# Fitting a minibinder to a VapC toxin

The surface this binder covers has two parts: a set of strands offering backbone hydrogen bonds, and neighbouring helices that display aromatic and aliphatic side chains. It belongs to a VapC family toxin from a type II toxin-antitoxin system of Thermofilum pendens. The 63-residue minibinder meets it with a strand, a loop and two helices.

Target sequence: MPHSDEYTRLLPVDLGKLKAHVTTLTVLEVLTFIYYSQRASVQNDAFEAISRLYELVPLAPKLIIRAAQLYADCLHHNYVPEVVDLVNVSAALENNLVLVSASPSNYRAYEKYGVVVIGVQDLVSVLDKI

Starting binder: MKYKVILPLFGMSKRKTKDSIKKFKELSDEFRKIVKKLKKYIKDPEEVLVLVIQSAFLINNKI

Computed backbone of the complex, before any changes:
């Protein structure tokens, strides 16, 4: 199973040294998954637990404007991006965040915009040295 | 020094197809199995809730 105990070891709370940021669009997707798959006892506590565990990045006008600018630039270069990827890239740029992904190569098209992307294993290595 | 990181999620923006719904349901079934296992071995309800939330992020992020 590719989602073994190694994924559990990489949870931000388990590392104790950082509070990860997530966009509210990401929260919408995770809550949808939780509401679909879990019973009311988890559902009722889920959002509050998320807001305690993560720093929420709202879809504020500055974020939307940046994402739209990047989207338009991608289209001018004949590249059709994923909107969720642009929102996450824009959030990283607007808030000076490092984007952590299991598949950093998926973000190669956006590196020209200045986003810094590292792999999950790169993050683990850095945190182990601290 | 604190690291400031963001966790992206692979979006469900193309969920209008039967294949997308099937994948979502498969991930949901996997998630339910993980939660059942956590509740079996972990007694503290708050600790279970935290791990459930974190697992939901990881399963949907392909980490």

All structures and binding changes described here come from computation rather than experiment. Each variant is made from the best design so far, called the template, and is compared with it. Replacements carry forward only when their variant becomes the template.

## The binder's strand, loop and helical faces

What happens when Y3F in the binder's strand is paired with I53V in its second helix? Computed binding goes down sharply, and no reliable pose emerges. In the template, binder Tyr3 rests against target Leu18, Val126 and Ile130, while binder Ile53 meets target Ala46, Ile50 and Leu53. Each replacement removes very little, a hydroxyl or a methyl group, and either or both could be responsible.

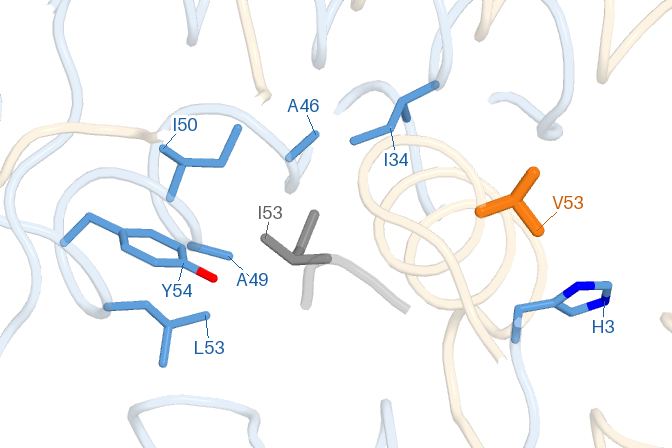
I53V laid onto the template's pose near target Ala46, Ile50 and Leu53, with the old side chain gray, the new one orange and target residues blue. Only one of the repeated predictions is pictured each time, with dashes for its possible hydrogen bonds; only those that persist from model to model count as bonds in the text.

How does the binder fare with M12L in its loop and R32N in its first helix? Computed binding goes up, and this variant becomes the template. Binder Met12 makes a backbone hydrogen bond to target Glu29, which the leucine only grazes. Binder Asn32 keeps the arginine's contacts with target Ser37 and trades a hydrogen bond to the backbone of target Tyr36 for one to Gln38. A short amide may suit this polar edge, though the two effects cannot be separated.

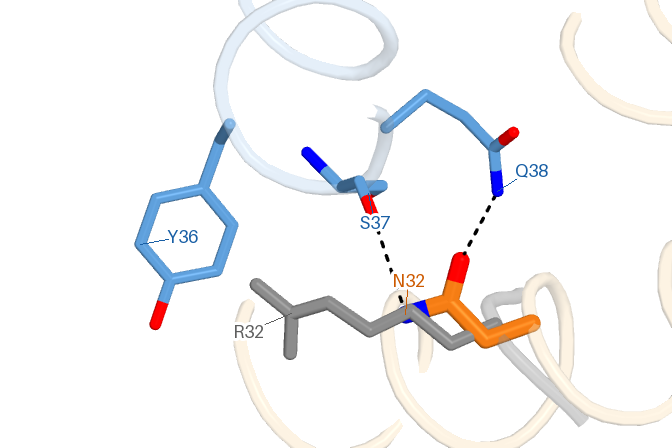
R32N beside target Tyr36, Ser37 and Gln38.

What comes of F24H in the first helix together with Q54S in the second? Computed binding drops steeply, leaving the binder without a dependable placement. In the template, binder Phe24 lies against target Phe33 and Tyr36, and binder Gln54 against target Leu11. Histidine is more polar than phenylalanine and serine is shorter than glutamine, so packing could suffer at both sites.

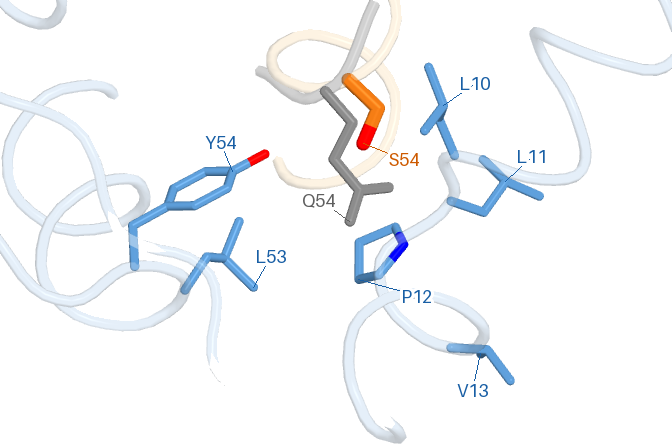
Q54S near target Leu11, Leu53 and Tyr54.

Which way do V5I in the strand and S28G in the first helix move the design? Computed binding goes down. Binder Ile5 reproduces the valine's contacts, including those with target Leu18, Ala20 and Val100. Binder Gly28 gives up the serine's packing against target Tyr36 and its hydrogen bond to Ser37. Since glycine also tends to destabilize helices, it is the likelier cause, although it is not tested alone.

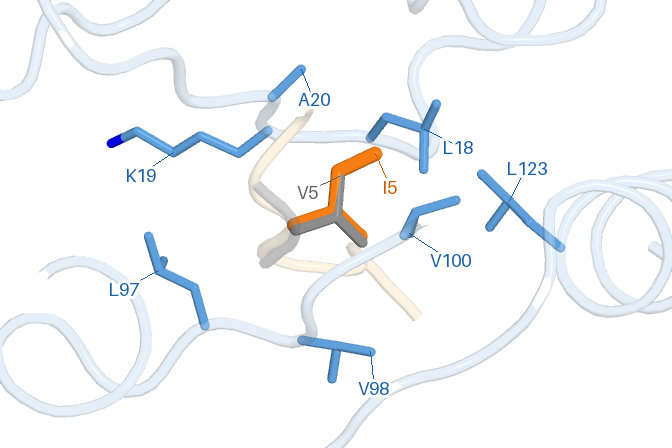
V5I among target Leu18, Ala20 and Val100.

What does Q54L do by itself in the second helix? It sends computed binding far down, with no trustworthy pose. Leucine might seem a natural partner for target Leu11, which binder Gln54 touches, so that contact does not explain the result. The glutamine's shape or polar tip may matter.

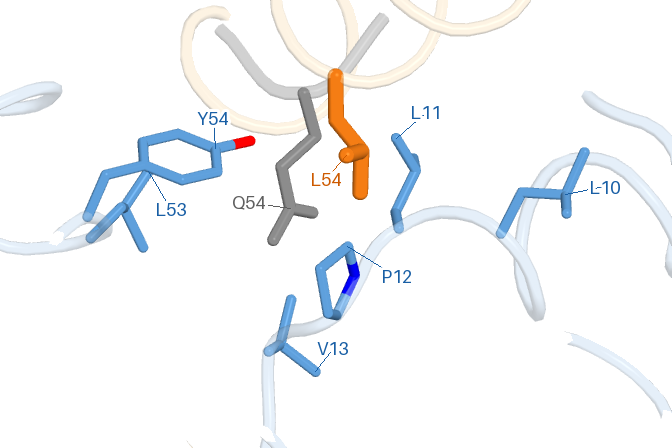
Q54L laid onto the template's pose near target Leu11, Leu53 and Tyr54.

## Around the rim of the interface

Does L38Y, in the first helix, make a difference? Computed binding goes down. Neither side chain keeps a steady hold on the target, yet binder Asn32 and Val35 lose their packing against target Ser37 and Gln38, respectively. The larger ring may act indirectly, by altering how the helix sits.

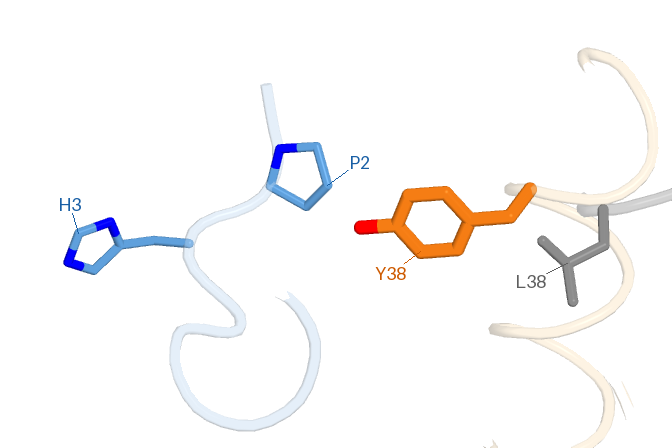
L38Y with target Pro2 and His3.

How about K2W near the binder's N-terminus, with K25R in the first helix? A large fall in computed binding follows, and the pose becomes uncertain. In the template, binder Lys2 only brushes target Gly16 and Lys17, while binder Lys25 leans on target Tyr36. Tryptophan is the more drastic chemical change, but these contacts do not identify a cause.

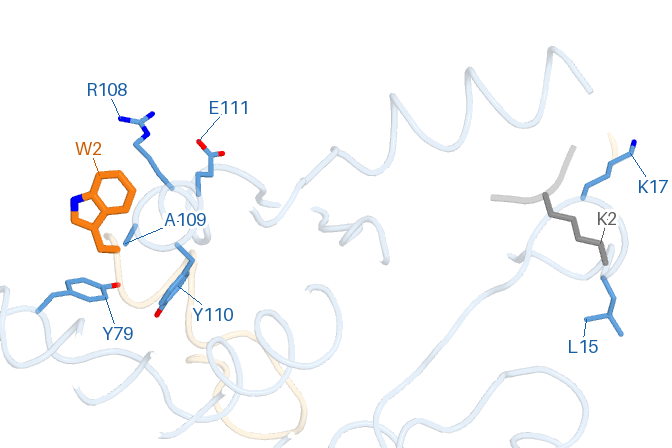
K2W laid onto the template's pose near target Leu15, Lys17 and Tyr110.

What if the second helix carries L49W? Down goes computed binding. Binder Leu49 fits against target Asp45 and Ala49, whereas the tryptophan lies against target Val42 and Ala46. The ring exchanges one pair of partners for another, which suggests that leucine better matches this stretch of target helix.

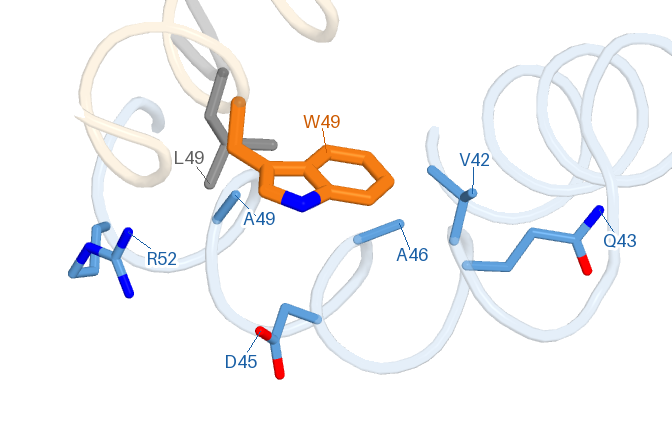
L49W beside target Val42, Asp45, Ala46 and Ala49.

## Along the binder's strand

What follows when the strand takes both Y3I and P8T? Computed binding rises, and both replacements enter the template. Binder Ile3 preserves the tyrosine's backbone bonds to target Lys17 and Lys19 and its packing against Val126 and Ile130.

Binder Thr8 keeps the proline's contacts with target Asn88 and Leu99, loses target Tyr107, and hydrogen-bonds to the backbone of target Val100 through both its backbone and its side chain. Proline has neither a backbone NH nor a hydroxyl to offer. Better strand pairing is therefore a plausible explanation, though Y3I may contribute.

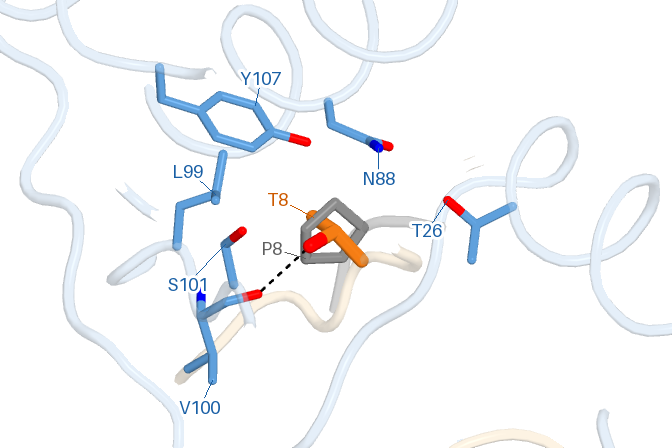
P8T beside target Asn88, Leu99, Val100 and Tyr107.

And L9I, one position along the strand? Computed binding goes up, making this variant the template. Both isomers touch target Thr26, Glu29 and Val30, but binder Ser13 now gains a backbone hydrogen bond to target Glu29. Isoleucine branches close to the backbone and generally favors strands, so it may steady this segment and the following loop.

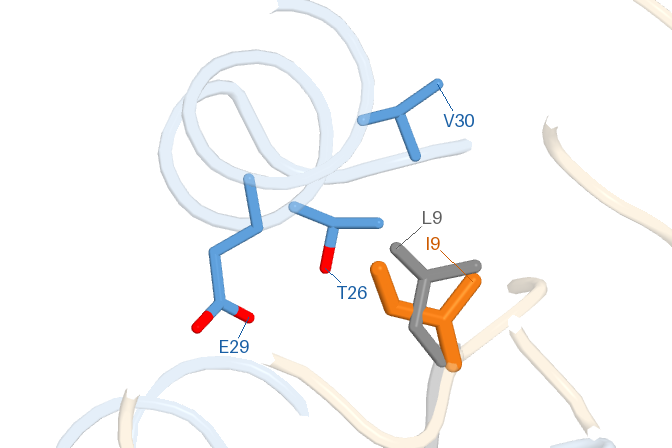
L9I against target Thr26, Glu29 and Val30.

## The helical faces and the strand beside them

What is the effect of V50E and L58P, both in the second helix? Computed binding falls a long way, and the binder cannot be placed with confidence. In the template, binder Val50 covers target Leu53, and binder Leu58 meets target Tyr7 and Leu10. Glutamate brings charge to a nonpolar contact and proline interrupts helical hydrogen bonding, so both could contribute.

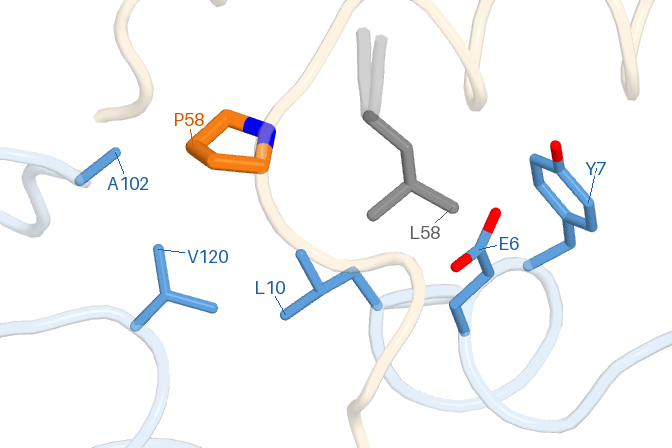
L58P laid onto the template's pose near target Tyr7 and Leu10.

How does the first helix respond to S28G with F31W? Computed binding goes down heavily. Binder Trp31 retains the phenylalanine's contacts with target Phe33, Ser37 and Gln38 and adds Ile34. However, binder Gly28 loses the serine's hydrogen bond to target Ser37, and binder Asn32 and Val35 lose packing. A bulkier ring on a more flexible helix may disturb the whole face.

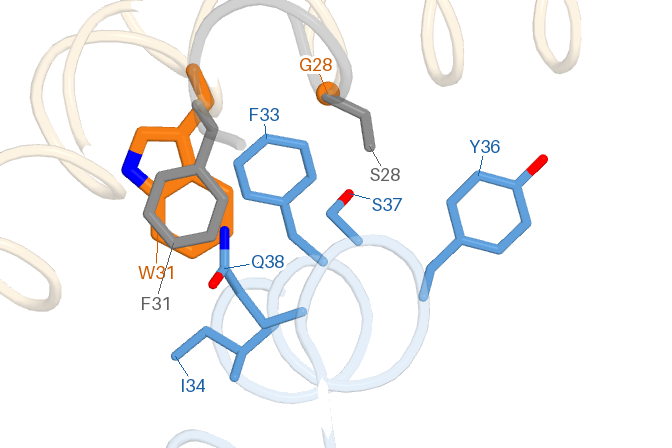
F31W and S28G facing target Phe33, Ile34, Tyr36, Ser37 and Gln38.

What if S28G comes with L7F in the strand? There is a large drop in computed binding. Binder Phe7 keeps the leucine's partners, target Ala20, Tyr54 and Val100, and also reaches Leu18 and Leu123. Binder Gly28 merely skims target Phe33 and Ser37. Every variant containing this glycine loses ground, but the differing declines suggest that the accompanying replacements matter too.

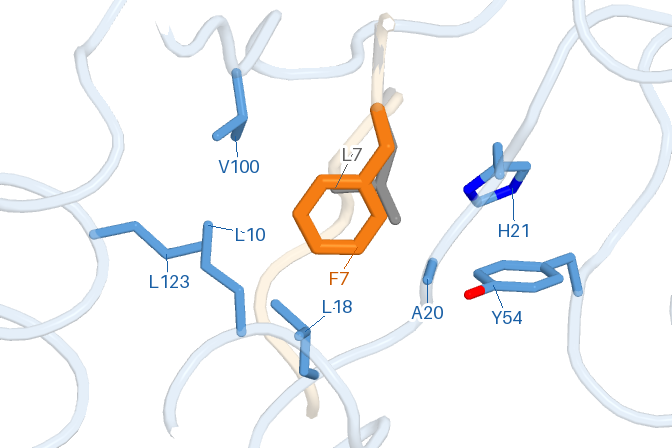
L7F among target Leu18, Ala20, Tyr54, Val100 and Leu123.

Where do K2R and K4P, at the start of the strand, leave the design? Computed binding stays about level, and the template is unchanged. Binder Arg2 extends the lysine's contacts to target Leu18 and Lys19, hydrogen-bonding to the Leu18 backbone. Binder Pro4 keeps a backbone bond with target Val98 but loses the packing against Leu97. Gains and losses may cancel, or both may be small.

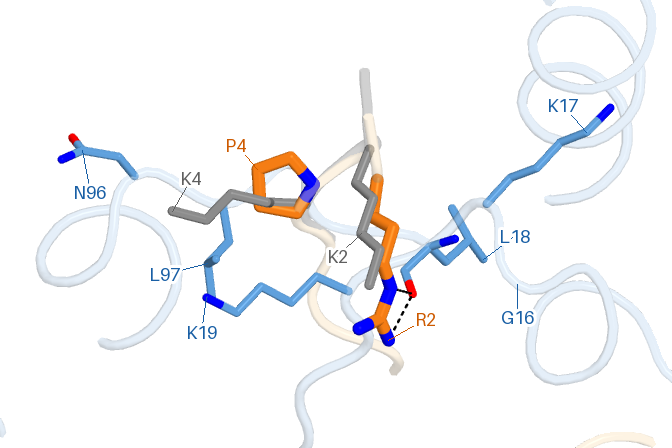
K2R and K4P near target Lys17, Leu18, Lys19 and Leu97.

What happens when L7F is combined with V50E? Computed binding declines. Binder Phe7 again reaches target Leu123, and binder Glu50 forms a salt bridge with target Arg52 while still touching Leu53. Elsewhere, binder Ser13 loses a hydrogen bond to target Glu29. The added contacts may not repay the cost of fitting in a ring or partly burying a charge.

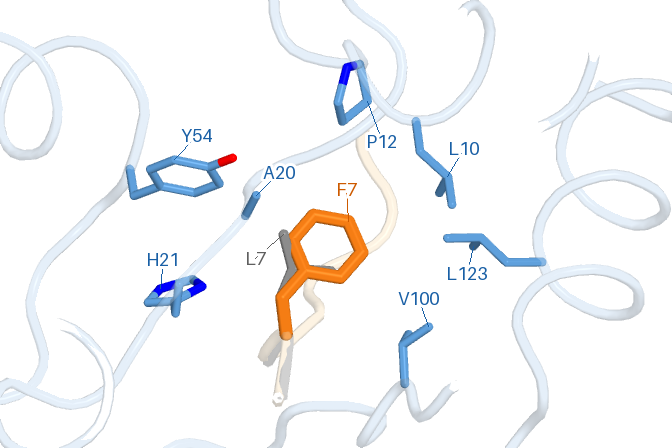
L7F beside target Ala20, Tyr54, Val100 and Leu123.

How does Q54L behave on the present template? Once more, computed binding goes far down. Binder Leu54 loses the glutamine's contact with target Leu11 and scarcely reaches target Tyr54. Farther away, binder Ser13 and Asn32 lose hydrogen bonds to target Glu29 and Ser37, respectively. The glutamine may help seat the binder as a whole.

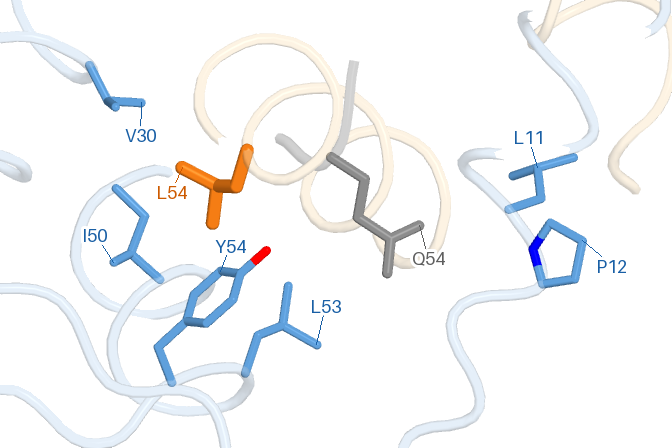
Q54L with target Leu11, Ile50, Leu53 and Tyr54.

What about the adjacent replacements F24K and K25N in the first helix? They bring computed binding down steeply. Binder Lys24 has no lasting target contact, whereas the phenylalanine lies against target Phe33 and Tyr36. Binder Asn25 hydrogen-bonds to target Tyr36 in place of the lysine's packing. That bond probably cannot make up for the lost aromatic contact.

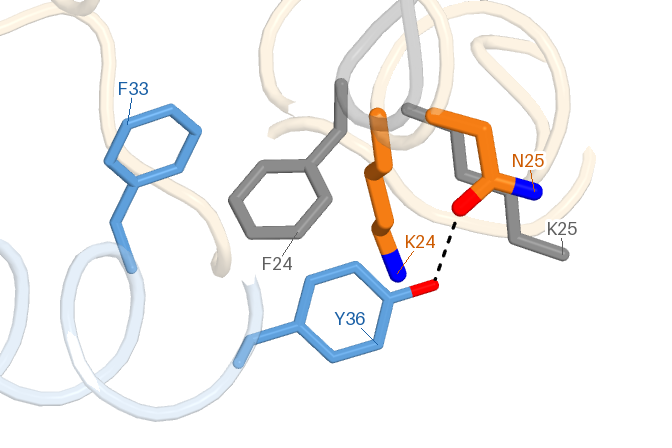
F24K and K25N opposite target Phe33 and Tyr36.

How do I3V and I6S play out in the strand? Computed binding plunges, and no convincing pose is found. In the template, binder Ile3 touches target Val126 and Ile130. Binder Ile6 nestles among target His21, Ala92, Leu97 and Leu99, while its backbone pairs with target Val98 and Val100. A small polar serine in that mostly hydrophobic pocket is the likelier problem, though I3V may share the blame.

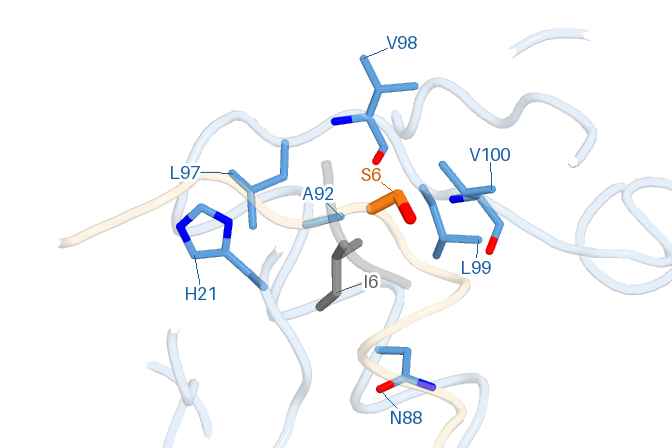
I6S laid onto the template's pose among target His21, Ala92, Leu97 and Leu99.

## The whole interface

The best design carries Y3I, P8T, L9I, M12L and R32N. Its computed binding is far above that of the starting binder, and its interface is predicted with confidence.

Final binder: MKIKVILTIFGLSKRKTKDSIKKFKELSDEFNKIVKKLKKYIKDPEEVLVLVIQSAFLINNKI

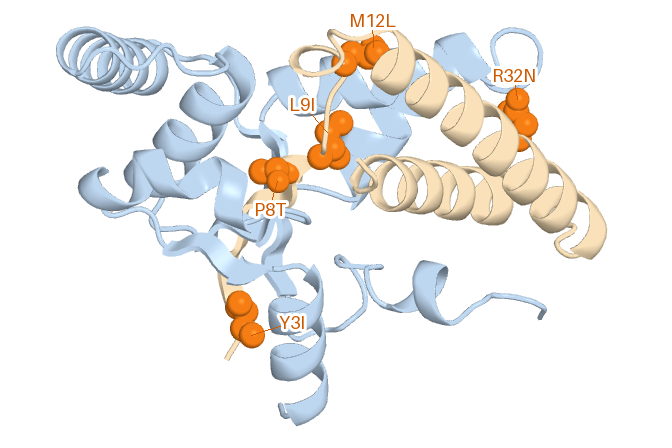
The whole final complex, with the target pale blue, the binder pale orange and the side chains that differ from the start as orange spheres.

The predictions favor a binder strand that pairs on both sides, with target Lys17, Lys19 and His21 on one and Val98 and Val100 on the other. Aliphatic side chains at binder positions 3, 5, 6, 7 and 9 supply its packing, and threonine at position 8 adds hydrogen bonds. Isoleucine at position 9 is the only improvement shown in isolation. In the following loop, binder Leu12 and Ser13 hydrogen-bond to target Glu29.

On the binder's first helix, they favor phenylalanines at positions 24 and 31 against target Phe33, with small polar residues at 28 and 32 to engage target Ser37 and Gln38. On the second helix, they favor keeping aliphatic side chains at binder positions 49, 50, 53 and 58, and glutamine at 54 beside target Leu11.

The clearest replacements to avoid are Q54L, L49W and L38Y, each of which lowers computed binding alone. Paired replacements also argue, less directly, against glycine at binder position 28, proline at 58, polar residues at 6 or 24, and larger rings at 7 or 31. On this surface, the predictions favor backbone pairing and a close fit over extra bulk.